Researcher: The target is a cupin type-2 domain-containing protein from Chloroflexota: MKKLKATIHKFSGHWPLKLRWENQRSRDYHASHVSSVSETWLIGKPEGAENFAMRYYKVGEEGFSRKEQHPYDHGILILHGQGLVHLGDSDHPISQGDVVYIPADMEHQLINTSQEPLGFLCIIPARREKNGAVVWADENIVFD

The starting design is a 68-residue minibinder: MLTEEQKKEILEAIEKLKRALKKAKAESDRAIIKILIRFLSRIYRGELKVSEETRQKILEEARKQANQ

Where do they meet?

Modeller: The binder's second and third helices face target strands bearing Leu84, Asp91 and Ile111, and loops bearing His33, Val34, Glu62 and Phe64. All structures and binding effects here are model predictions, so experiments might show something different.

Researcher: The binder's Phe39, in helix 2, rests against the target's Val34. If F39L were made, would binding suffer?

Modeller: No, it is predicted to hold steady. Leucine only grazes Val34, but the binder's Ile58 now reaches that residue, while its Lys57 leaves the target's His33. The aromatic ring seems dispensable. We keep the starting design.

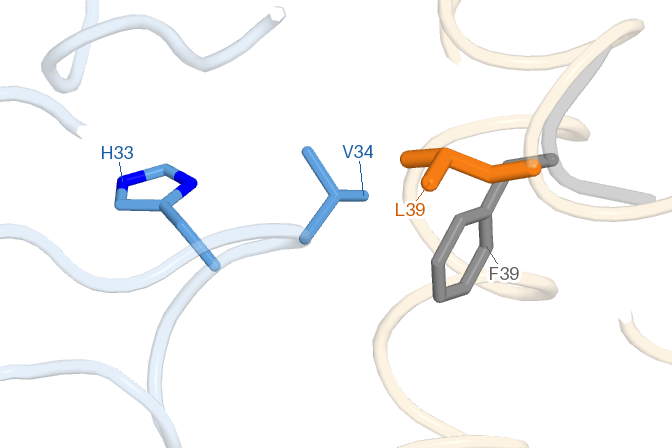
F39L near the target's His33 and Val34, with the old side chain gray, the new one orange and target residues blue. Here and below, any dashes link polar atoms that lie close in one sampled model; the text counts only contacts that most of the models share.

Researcher: The binder's Ile35, also in helix 2, lies against the target's Val34 and Glu62. Is I35W bad news for binding?

Modeller: Yes, predicted binding suffers badly, and the variant has no reliable placement on the target. Tryptophan is probably too bulky to fit against these loops.

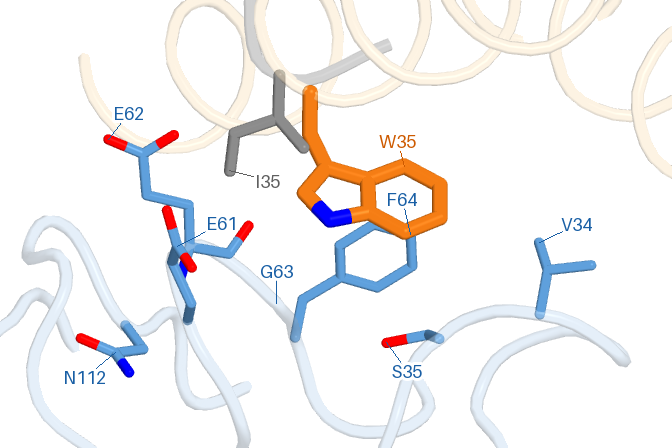
I35W with target residues including Val34, Glu62 and Phe64.

Researcher: The binder's Ala26, in the loop before helix 2, just brushes the target's Asp91. Does A26S gain or lose affinity?

Modeller: Neither; predicted affinity is about the same. Serine is just as marginal a neighbour to Asp91, so its hydroxyl apparently adds little. Alanine stays.

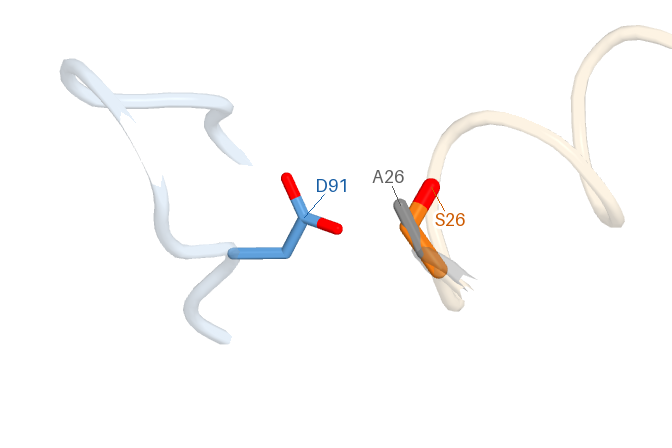
A26S beside the target's Asp91.

Researcher: In helix 2, the binder's Arg38 forms a salt bridge with the target's Glu62. How does affinity change with R38Q?

Modeller: Predicted affinity falls sharply, and how the variant sits is uncertain. Glutamine can hydrogen-bond but is neutral, so losing the charge pair is the likely cause.

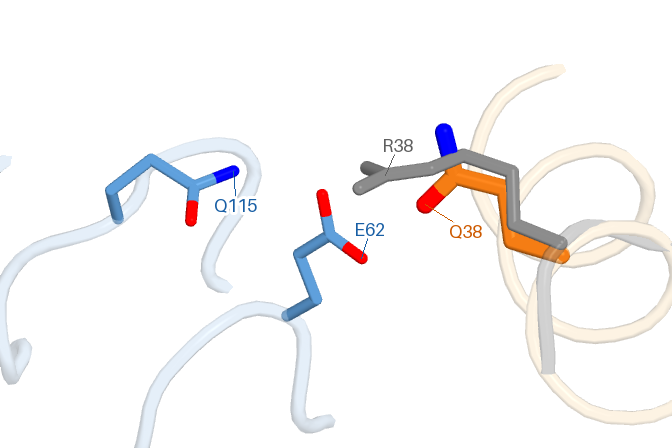
R38Q overlaid on the earlier design's pose, with the target's Glu62 and Gln115.

Researcher: Back to the binder's Phe39, against the target's Val34. Is F39V likely to strengthen binding?

Modeller: No, it is predicted to be neutral. Valine still meets Val34, suggesting that a small side chain supplies this contact about as well as a ring. The starting design remains the best design so far.

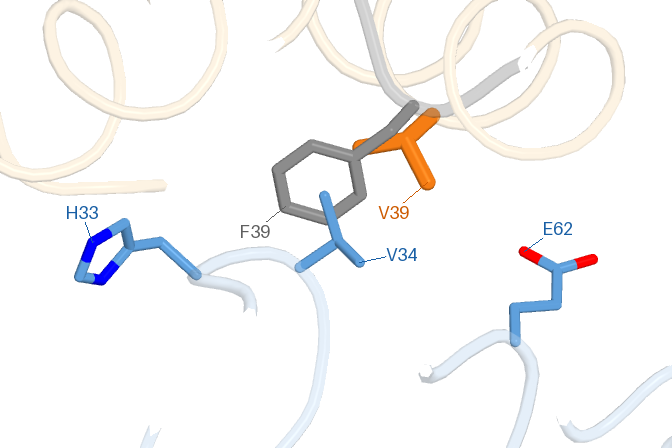
F39V with the target's His33, Val34 and Glu62.

Researcher: The binder's Glu27, in helix 2, touches the target's Leu84 and hydrogen-bonds to Asp91 through the backbone. Its Ile32, in the same helix, sits on the target's Phe64 and Ile111, and its Lys57, in helix 3, on His33. Would binding suffer with E27R/I32N/K57D?

Modeller: Yes, predicted binding weakens, with no dependable bound arrangement. Polar asparagine may suit that hydrophobic patch poorly, but two charges reverse at the same time, so no single swap can be blamed.

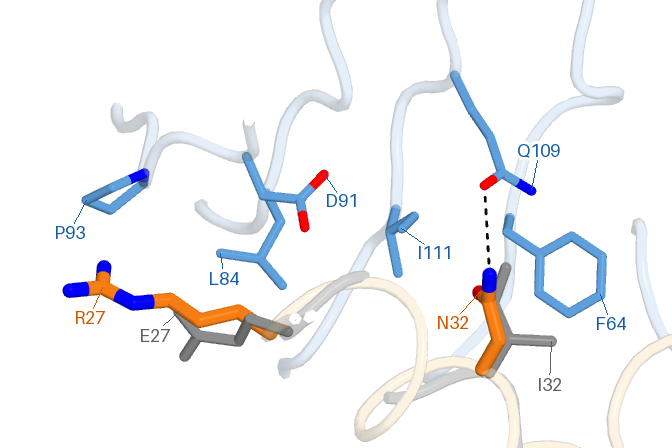
I32N and E27R with target residues including Phe64, Leu84, Asp91 and Ile111.

Researcher: Is R38L, replacing the binder arginine paired with the target's Glu62, bad news?

Modeller: Yes, predicted binding drops steeply, and the placement is again unreliable. Polar glutamine and hydrophobic leucine both fare badly, which points to the positive charge they lack.

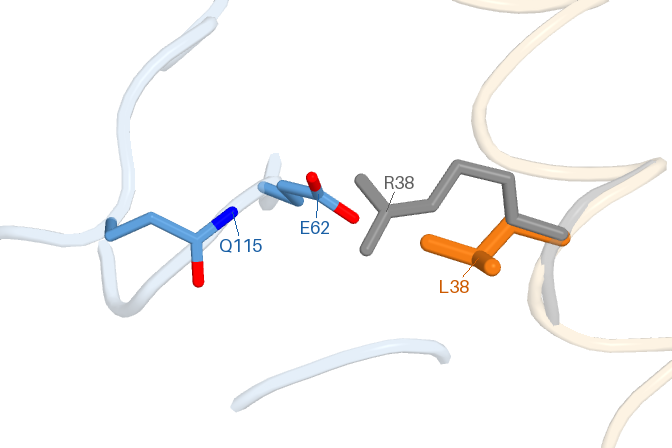
R38L overlaid on the earlier design's pose, with the target's Glu62 and Gln115.

Researcher: The binder's Ile32 nestles against the target's Phe64 and Ile111. Does I32W gain or lose affinity?

Modeller: It loses a great deal of predicted affinity, and no convincing complex emerges. Tryptophan is hydrophobic too, so its size and shape are the likelier problem.

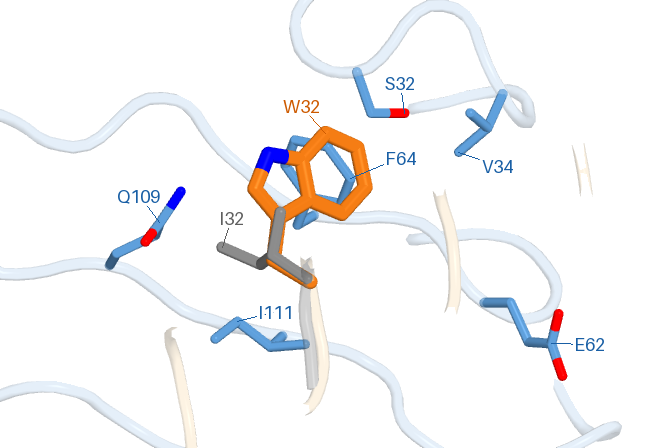
I32W overlaid on the earlier design's pose, with target residues including Phe64 and Ile111.

Researcher: The binder's Ser28, early in helix 2, sits against the target's Asp91, with both backbone and side-chain hydrogen bonding. What does S28K do to affinity?

Modeller: Predicted affinity plunges, leaving the binding geometry unclear. Lysine might seem a natural partner for aspartate, but its long chain probably cannot reproduce serine's close fit.

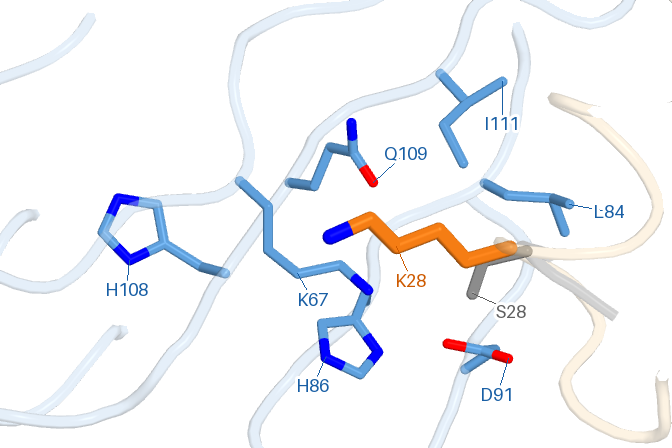
S28K overlaid on the earlier design's pose, with target residues including Lys67, His86 and Asp91.

Researcher: Is S28Q, at that same serine bonded to the target's Asp91, likely to strengthen binding?

Modeller: No, it is predicted to weaken it greatly, again without a trustworthy placement. Glutamine is neutral and can donate hydrogen bonds, so the fault it shares with lysine is probably length.

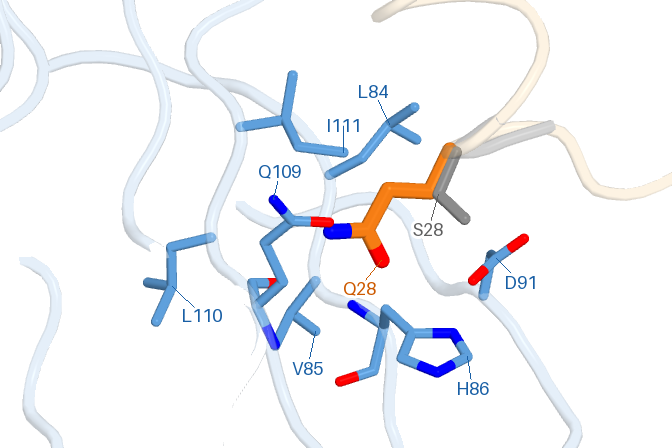
S28Q overlaid on the earlier design's pose, with target residues including His86, Asp91 and Gln109.

Researcher: If F39K replaced the binder's ring against the target's Val34, would binding suffer?

Modeller: No, predicted binding improves. Lysine still lies against Val34 and adds hydrogen bonds to the target backbone at Val34 and Glu62. Phenylalanine, leucine and valine side chains cannot make those, which may explain the gain. It comes despite the binder's Asp29 losing a salt bridge to the target's Lys67, and Lys57 leaving the target's His33. This becomes the best design so far.

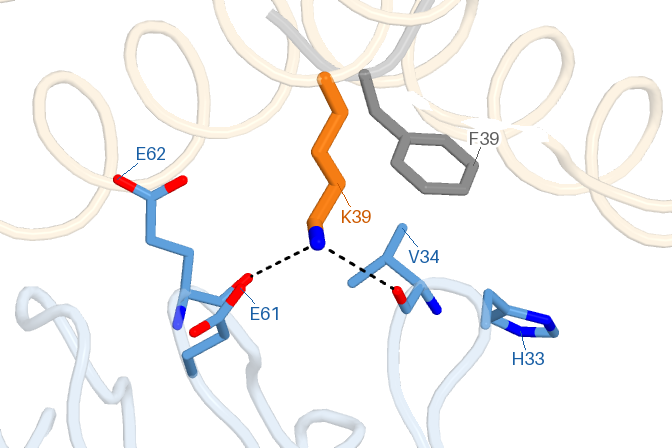
F39K with the target's His33, Val34, Glu61 and Glu62.

Researcher: The binder's Arg38 still touches and pairs with the target's Glu62. Its Arg19, in helix 1, and Ser41, in helix 2, make no lasting target contact. Is R19E/R38K/S41A bad news?

Modeller: No, good news: predicted binding rises. Lys38 preserves the contact and salt bridge, consistent with charge being what matters there, and the binder's Lys57 now meets the target's Ser32. Glu19 and Ala41 make no steady contact either. The source of the gain is unclear, and all three swaps carry forward with F39K.

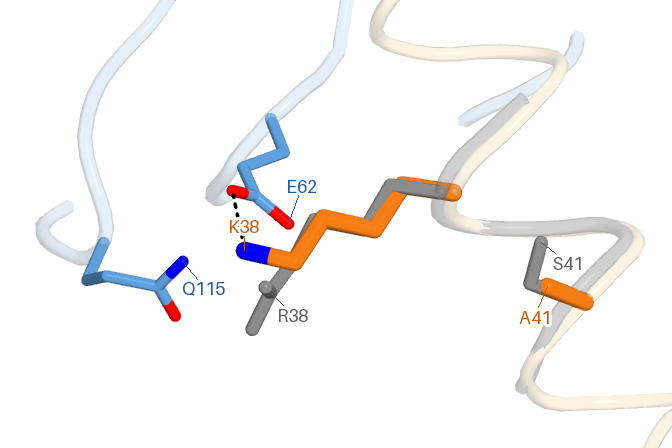
R38K and S41A with the target's Glu62 and Gln115.

Researcher: In binder helix 2, Glu27 touches the target's Leu84, Glu27 and Ser28 hydrogen-bond to its Asp91, and Ala31 skims its Leu84, Ile111 and Thr113. Does E27M/S28K/A31W gain or lose affinity against the best design so far?

Modeller: It loses heavily in predicted affinity. Met27 lies against Leu84 and Asp91, Trp31 against Leu84 and Thr113, and Lys28 against the target's His86 and Asp91. The backbone bonds survive, but serine's side-chain bond goes, and Lys28 sits near the target's like-charged Lys67. Given its earlier result alone, S28K is a plausible culprit, though the other swaps may contribute.

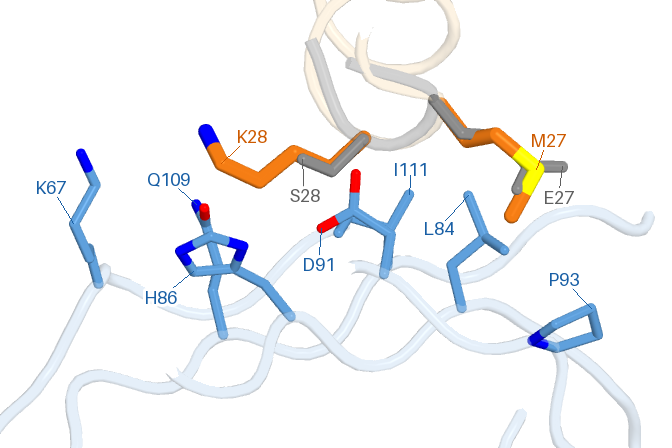
S28K and E27M with target residues including Lys67, Leu84, His86 and Asp91.

Researcher: How does affinity change with A26L, at the binder loop alanine that grazes the target's Asp91?

Modeller: Predicted affinity falls. Leucine presses on Asp91 and the binder's Asp29 regains its bridge to the target's Lys67, but the binder's Ser28 packs less closely on Asp91 and its Lys57 leaves the target's Ser32. Since serine is tolerated at 26, leucine's hydrophobic bulk may be disturbing the fit around the aspartate.

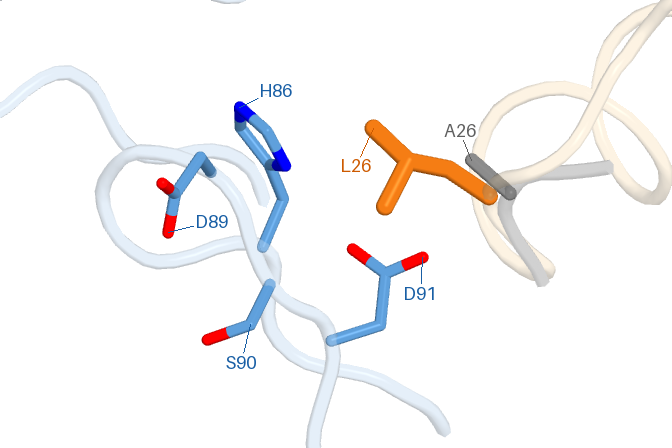
A26L with the target's His86, Asp89, Ser90 and Asp91.

Researcher: The binder's Glu61, in helix 3, now rests on the target's Val34 and Phe64. Is E61M likely to strengthen binding?

Modeller: No, it is predicted to weaken it. Methionine keeps Phe64 but loses Val34. That lost contact, or the missing carboxylate, may outweigh any benefit of added hydrophobicity.

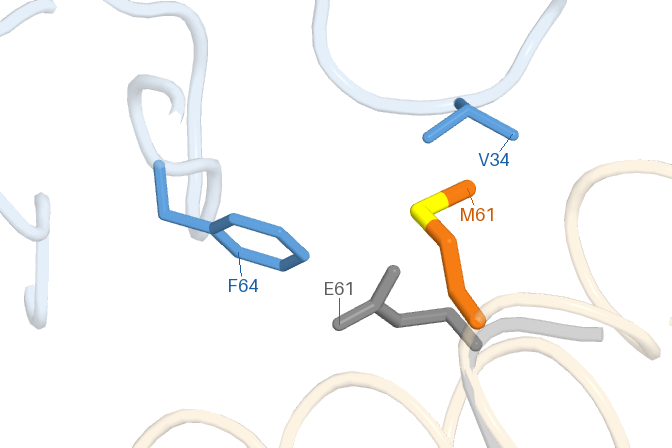
E61M with the target's Val34 and Phe64.

Researcher: The binder's Leu36, in helix 2, also touches the target's Val34 and Phe64. Would binding suffer with L36Y?

Modeller: No, predicted binding improves greatly. Tyrosine keeps both partners, and its ring may fill the space between them better. Nearby, the binder's Ile35 reaches the target's Gly63, Lys57 moves from the target's Ser32 to His33, and Glu61 hydrogen-bonds to the His33 backbone. The binder's Lys38 packs less closely on the target's Glu62 but keeps the salt bridge, while Lys39 loses its bond to that residue's backbone. The swap is kept.

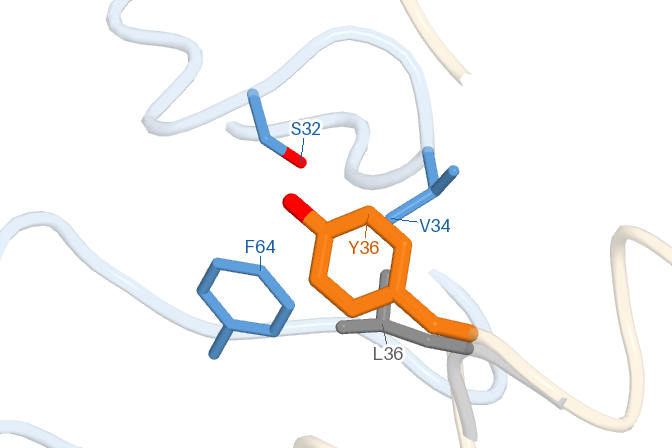
L36Y with the target's Ser32, Val34 and Phe64.

Researcher: Which design is best overall?

Modeller: The one carrying R19E/L36Y/R38K/F39K/S41A, with a confidently modelled interface and far better predicted binding than the start: MLTEEQKKEILEAIEKLKEALKKAKAESDRAIIKIYIKKLARIYRGELKVSEETRQKILEEARKQANQ

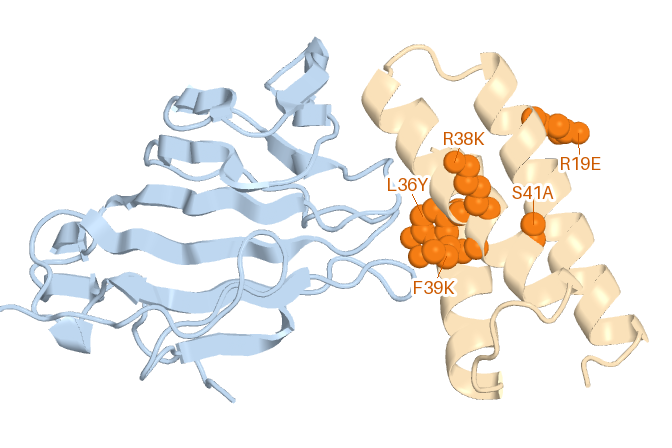
The final complex, with the target pale blue, the binder pale orange and side chains that differ from the start as orange spheres.

Researcher: What does this target want from a binder?

Modeller: The predictions favor a small serine at binder position 28 for the target's Asp91, and a positive side chain at 38 for its Glu62. They favor isoleucine at 32 against the target's Phe64 and Ile111, isoleucine at 35 along its Glu62 to Phe64 loop, and tyrosine at 36 against its Val34 and Phe64. Lysine at 39 and glutamate at 61 supply hydrogen bonds to the target backbone at Val34 and His33, respectively. The binder's Glu27, Lys57 and Ile58 also line the interface, though none is varied alone.

The predictions argue against tryptophan at 32 or 35, long side chains at 28, neutral ones at 38, leucine at 26 and methionine at 61.